# Side-chain swaps in a minibinder against interferon phi 1

The target was interferon phi 1 from Holostei: METTSLWKCLFLLLCSQTCALGCRWIANGYNIVSRDALSLINKMGGEIVVDTGDVRFPQPLYNRARKMSMEHKIAFVNENFRHLLHLYAGNLDSVTWDRSLLNEFTEVLHRQAREMRSCAGTKQAPKKQHKKLQAYFKKLEKSILKKTKYSADAWEIVRHHVIRHLQELNRLANLMRKEMQKL

The starting design was a 94-residue minibinder: MKIIKSKKDIEKIIEEDDKKAKKDDDEISVAILRVEIERKNGEKQTYFAVVGPPNFDNYGDELGVKKGRKLIIDTKLLSEEQLKKYKEAKKDLD

The two are predicted to dock like this:
């Protein structure tokens, strides 16, 4: 094995470690799919007048996530998409939304979730972050959706929560992409 | 839905959220609201808004502040026409 082969092995090792630490999807694909998701969820919605309910948006989890390691950031993003997929898995009979746009949105969510799961593997966000995120989504489903028997009005509140999650996740992904470019 | 006809209505919304956040021991998270701004000419338009603490990153337009807590209108969701109407309505509140 000559010096050229040694450099090829070192390059492959560095690429492997960079991909494991950095998540190539965040670098090259996330923002395009994120843009599509935000466009679709904004376009599909109806107009409603309703109280916001008692569920507050978990801004502190995002503030803390910005300070986490790249590995933990990837895990946190993956956990969010698992929850978002669960929300849109069913019980949508009452929405007034464009069904074609809803289907496209769901497919885009599945794409983001698959790619982020591949990046994260079995890793989880820190236990405190994981538990707080889980509690928030459980409360969102119980206190807004189940309490109203999944009414169209409740789905509009949830849609706005999801829009904000997608915006905050996009900001976090942009930060992650910049951090990966410095490596 | 909260109705805004004047700056006093904005302050009331912020104060009500502050009391609720303190009662729930959750002062650092944000509330997501629907608000309606009613102009002096009777014209009405609804918006999504957020109310939260002062260190909240702002990706919309700050409609008001009281004791550091902010009410932010989610202007990125608005069409160009809706944004124009929002800016006119905001001027009416002055």
């Amino acid at each position: 094995m000559e010096t050229t082969s040694l450099w090829k092995c070192l390059f492959l090792l560095l690429c492997s470690q960079t991909c494991a630490l950095g998540c190539r999807w965040i670098a090259n694909g996330y923002n395009i799919v994120s843009r599509d998701a935000l466009s679709l969820i904004n376009k599909m919605g109806g107009e409603i007048v309703v109280d916001t309910g008692d569920v507050r948006f978990p801004q502190p989890l995002y503030n803390r996530a910005r300070k986490m390691s790249m590995e933990h950031k990837i895990a946190f993003v993956n956990e969010n998409f698992r929850h978002l997929l669960h929300l849109y898995a069913g019980n949508l009979d009452s929405v007034t939304w464009d069904r074609s746009l809803l289907n496209e949105f769901t497919e885009v969510l599945h794409r983001q979730a698959r790619e982020m799961r591949s990046c994260a593997g079995t890793k989880q966000a820190p236990k405190k972050q994981h538990k707080k995120l889980q509690a928030y989504f459980k409360k969102l489903e119980k206190s807004i959706l189940k309490k109203t028997k999944y009414s169209a009005d409740a789905w509009e509140i949830v849609r706005h929560h999801v829009i904000r999650h997608l915006q905050e996740l996009n900001r976090l992904a942009n930060l992650m992409r910049k951090e990966m470019q410095k490596l | 839905m909260k109705i805004i006809k004047s700056k006093k209505d904005i302050e009331k919304i912020i104060e009500e959220d502050d009391k609720k956040a303190k009662k729930d021991d959750d002062e650092i998270s944000v509330a997501i609201l629907r608000v309606e701004i009613e102009r002096k000419n009777g014209e009405k338009q609804t918006y999504f808004a957020v109310v939260g603490p002062p260190n909240f990153d702002n990706y919309g337009d700050e409609l008001g502040v009281k004791k550091g807590r902010k009410l932010i209108i989610d202007t990125k969701l608005l069409s160009e026409e809706q944004l124009k109407k929002y800016k006119e309505a905001k001027k009416d509140l002055d």

All structures and binding effects described here were predicted by computer, not measured in a laboratory.

The site combined a target loop, including Asp51, Arg56 and Phe57, with a helical surface bearing His160, Ile163, Arg164, Gln167 and Arg171. Each trial made one swap in the running best, initially the starting design.

## Trial 1: Val30 to Asp

For binding to the target, Val30 to Asp was predicted to be very harmful. This binder loop valine had rested against target Phe57 and Gln59, sharing a backbone hydrogen bond with Phe57. The variant had no reliable placement, perhaps because a carboxylate is costly to strip of water beside an aromatic ring.

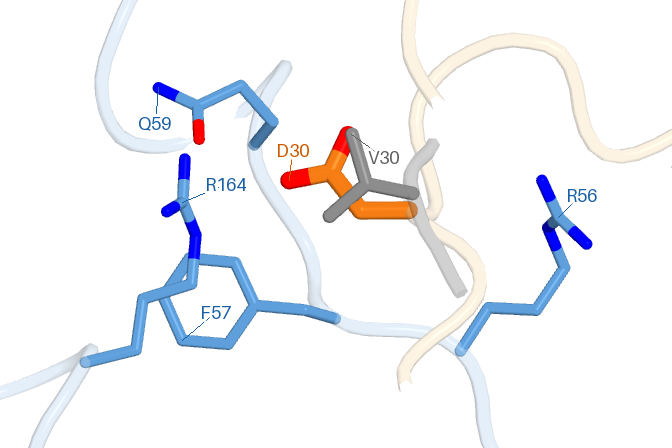
Val30 (gray) to Asp (orange), overlaid on the earlier pose, with target Arg56, Phe57, Gln59 and Arg164 (blue). Throughout, dashed lines are the polar contacts of just the one model drawn; the text follows the consensus of the predictions, so the two can differ.

## Trial 2: Leu33 to Lys

Taken on its own, Leu33 to Lys appeared to strongly disfavor modelled binding. Leu33, in the binder's second strand, had only grazed target Thr52, yet the variant could not be positioned with confidence. So faint a contact did not explain the loss.

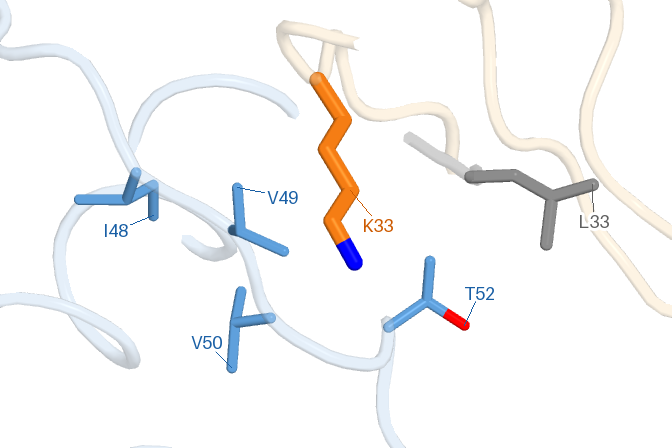
Leu33 to Lys, overlaid on the earlier pose, near target Ile48, Val49, Val50 and Thr52.

## Trial 3: Leu33 to Pro

Against the running best, Leu33 to Pro was predicted to underperform. No dependable complex emerged. Proline lacks a backbone amide hydrogen and often distorts strands, which may have mattered more than leucine's light touch on target Thr52.

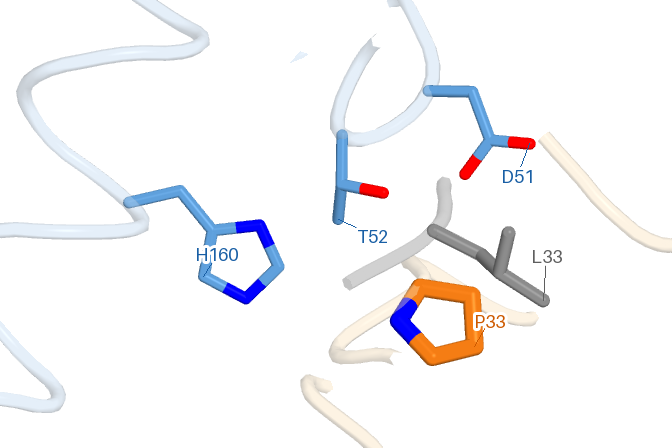
Leu33 to Pro, with target Asp51, Thr52 and His160.

## Trial 4: Asp17 to Lys

Asp17 to Lys rendered the binder far less sticky in the prediction. From the binder's first helix, Asp17 had formed a salt bridge with target Arg56. Lysine probably turned that attraction into repulsion, although the variant's placement was too uncertain to confirm it.

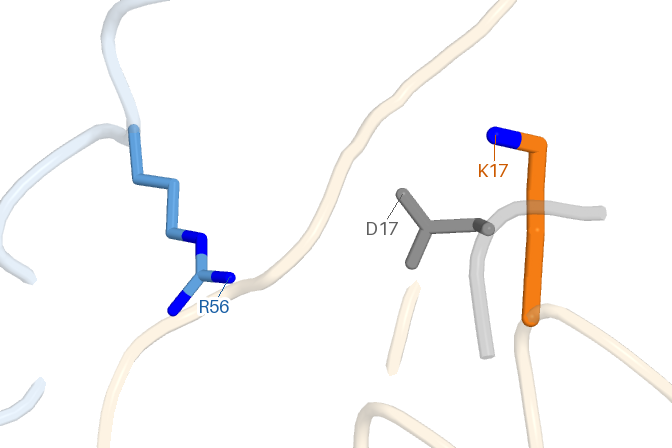
Asp17 to Lys, with target Arg56.

## Trial 5: Leu77 to Phe

For computed binding, Leu77 to Phe was harmful. The binder's loop leucine had leaned on target Ile163, and the variant gave no trustworthy arrangement. Phenylalanine is also hydrophobic, suggesting that size or shape mattered here.

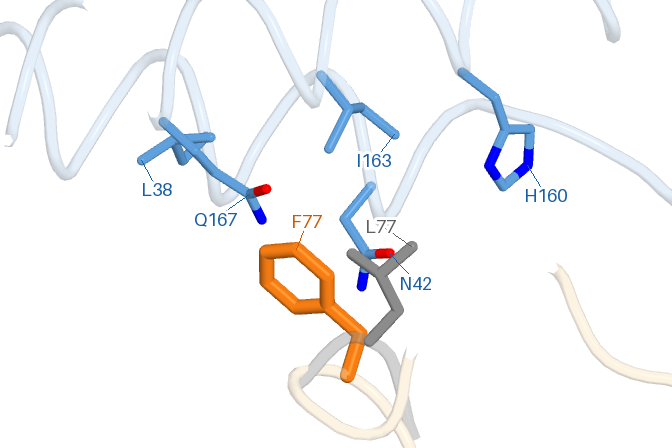
Leu77 to Phe, with target Asn42, Ile163 and Gln167.

## Trial 6: Ser29 to Leu

By itself, Ser29 to Leu appeared to weigh heavily against predicted binding. This binder loop serine had hydrogen-bonded to target Arg56 through both backbone and side chain. Leucine removed the hydroxyl and added bulk, either of which might explain why no convincing complex formed.

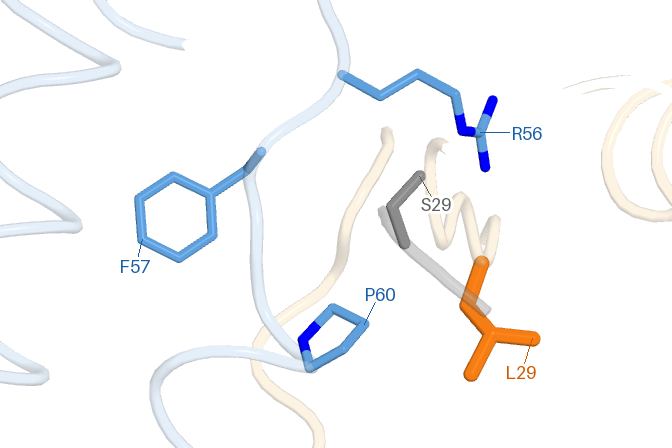
Ser29 to Leu, overlaid on the earlier pose, with target Arg56, Phe57 and Pro60.

## Trial 7: Ile28 to Asp

Ile28 to Asp outperformed the running best in the prediction and was carried forward. Both residues at this binder loop position merely brushed target Gln59 and Pro60, but the binder's neighboring Ser29 gained packing against target Arg56. The benefit may have been indirect, with a polar residue helping the loop settle.

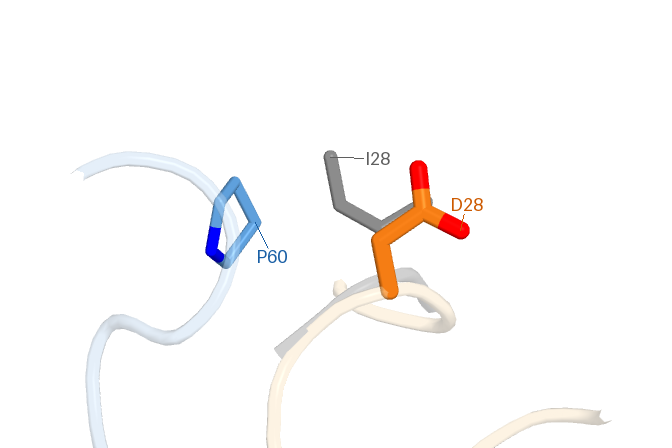
Ile28 to Asp, with target Pro60.

## Trial 8: Lys76 to Glu

Lys76 to Glu made the modelled binder much stickier and joined Asp28 in the running best. The lysine, in a binder loop, had no lasting target partner, whereas glutamate hydrogen-bonded to target Gln167. A negative charge probably also suited a target helix carrying Arg164 and Arg171.

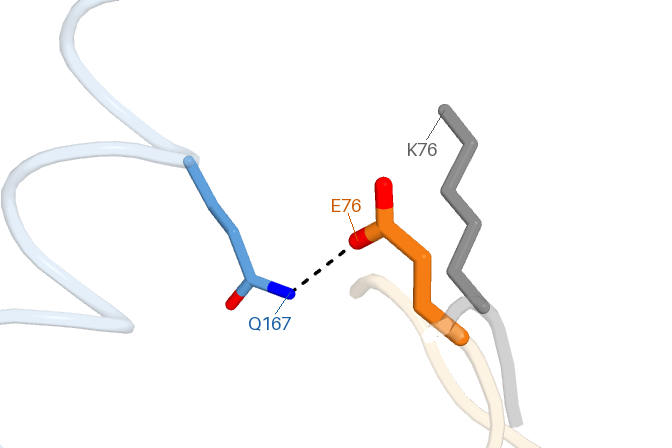
Lys76 to Glu, with target Gln167.

## Trial 9: Ile32 to Ser

For predicted binding, Ile32 to Ser was severely damaging. From the binder's second strand, Ile32 had nestled against target Phe57, His160, His161 and Arg164, spanning loop and helix. The variant lacked a reliable placement, plausibly because small, polar serine could not fill that space.

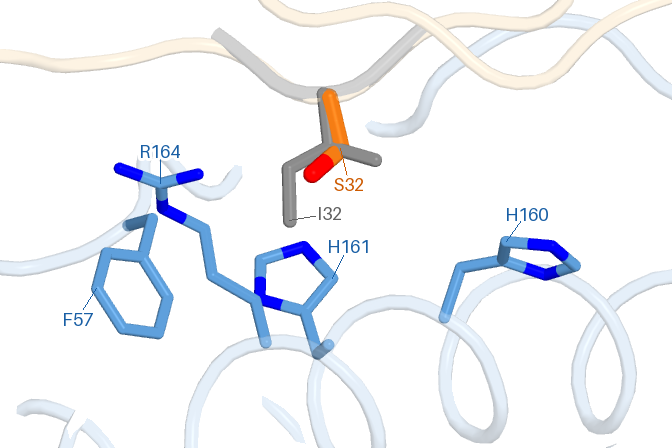
Ile32 to Ser, overlaid on the earlier pose, with target Phe57, His160, His161 and Arg164.

## Trial 10: Leu33 to Glu

Taken alone, Leu33 to Glu appeared to sharply disfavor computed binding. Leucine's slight contact with target Thr52 gave way to an uncertain complex. With lysine and glutamate both costly, the sign of the charge offered no explanation, and neither did the contacts.

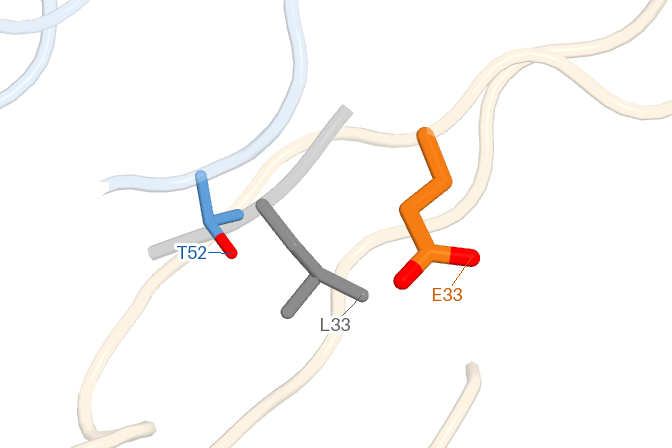
Leu33 to Glu, overlaid on the earlier pose, with target Thr52.

## Trial 11: Asp57 to Glu

Asp57 to Glu was predicted to roughly match the running best and was not kept. This binder loop residue exchanged a salt bridge with target Arg171 for one with target Arg66. One ion pair apparently served about as well as the other.

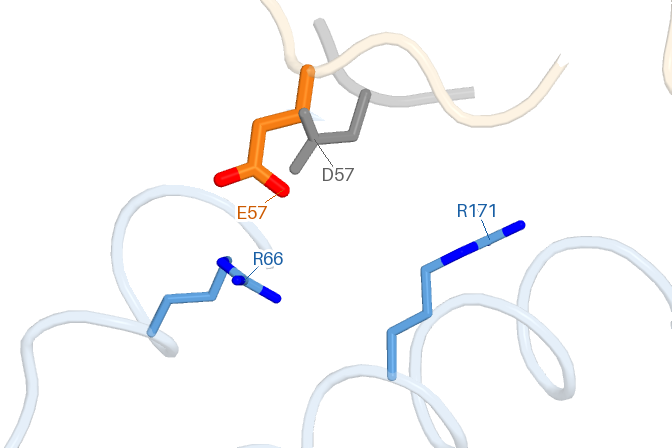
Asp57 to Glu, with target Arg66 and Arg171.

## Trial 12: Val30 to Glu

Val30 to Glu left the binder much less sticky in the calculation. Glutamate kept the backbone hydrogen bond to target Phe57, lay against Phe57 and Gln59, and added a salt bridge to target Arg164. As with aspartate, burying a charge may have been expensive, in this case outweighing the new ion pair.

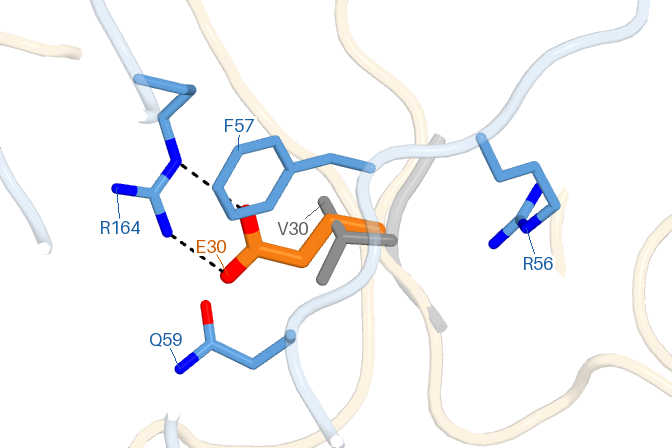
Val30 to Glu, with target Arg56, Phe57, Gln59 and Arg164.

## Trial 13: Leu77 to Glu

For binding to the target, Leu77 to Glu was computed to be very harmful. Leucine by now touched target Asn42 and Ile163. Glutamate retained only Asn42, and binder Glu76 lost its hydrogen bond to target Gln167. Together with the phenylalanine result, this suggested a need for a suitably shaped aliphatic side chain.

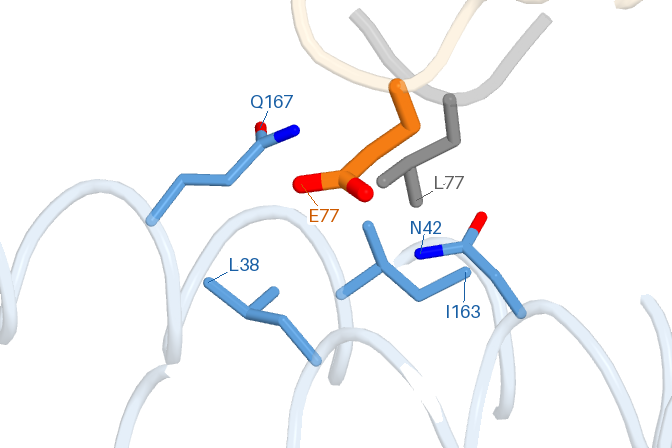
Leu77 to Glu, with target Leu38, Asn42, Ile163 and Gln167.

## Trial 14: Ile32 to Leu

On its own, Ile32 to Leu appeared to strongly favor predicted binding, and it entered the running best. Leucine met the same target residues as isoleucine: Phe57, His160, His161 and Arg164. The unchanged partners did not explain the gain, though branching farther from the backbone may have allowed a better fit.

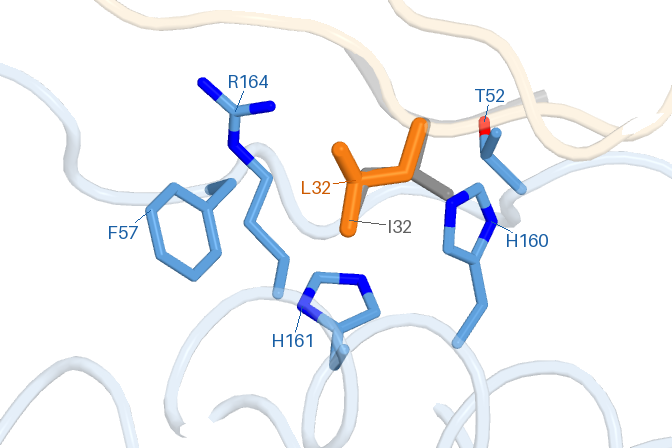
Ile32 to Leu, with target Phe57, His160, His161 and Arg164.

## Trial 15: Phe56 to Glu

Phe56 to Glu stood about level with the running best in the prediction and was set aside. By this stage, the binder's loop phenylalanine only skimmed target Gln59 and Arg164, and glutamate made no persistent contact. There was apparently little to lose.

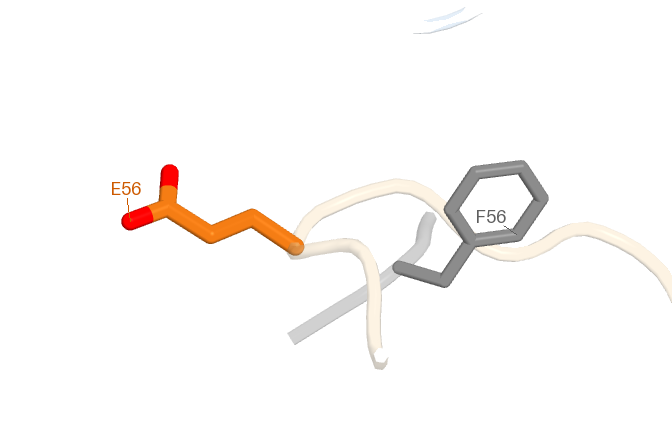
Phe56 to Glu, with the old binder overlaid on the new pose and no target residue near enough to draw.

## Trial 16: Leu33 to Arg

Leu33 to Arg left the modelled binder about as sticky as before and was not adopted. Leucine had lightly touched target Thr52 and His160, whereas arginine lay against target Asp51 and formed a salt bridge with it. That pairing may have offset the loss of leucine. However, lysine and glutamate were tried in earlier designs, so the contrast could not be credited to arginine alone.

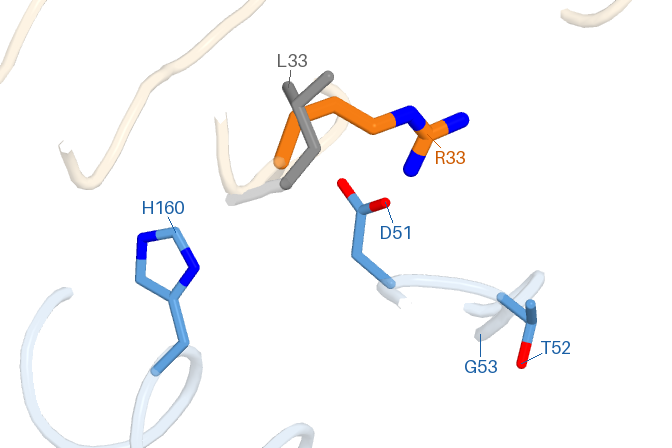
Leu33 to Arg, with target Asp51, Thr52, Gly53 and His160.

## The final design: Ile28 to Asp, Lys76 to Glu and Ile32 to Leu

The overall best came from trial 14 and was predicted to bind far better than the start.

Its sequence was: MKIIKSKKDIEKIIEEDDKKAKKDDDEDSVALLRVEIERKNGEKQTYFAVVGPPNFDNYGDELGVKKGRKLIIDTELLSEEQLKKYKEAKKDLD

In its confidently modelled interface, binder Glu76 reached target Arg171 as well as Gln167.

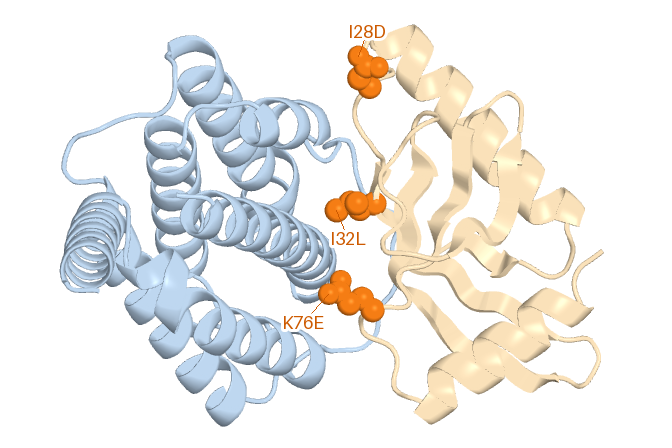
The final complex, with the target pale blue, the binder pale orange, and binder Asp28, Leu32 and Glu76 as orange spheres.

## What this target wants from a binder

The predictions favored aliphatic side chains at three binder positions: Val30 against target Phe57 and Gln59, Leu32 between target Phe57 and the helix bearing His160, and Leu77 against target Asn42 and Ile163. Shape seemed to count, since leucine beat isoleucine at 32 and phenylalanine at 77.

Around these, they favored acidic and polar partners: binder Asp17 and Ser29 for target Arg56, and binder Glu76 for target Gln167 and Arg171. Aspartate was also preferred at binder position 28, despite little direct contact.

In the binder, they disfavored acids at 30 and 77, lysine at 17 and 76, leucine at 29 and serine at 32. Position 33 tolerated arginine but fared poorly with lysine, glutamate or proline, while 56 and 57 accepted glutamate without benefit. A new salt bridge was no guarantee of better predicted binding, especially where it replaced a well-packed hydrophobic side chain.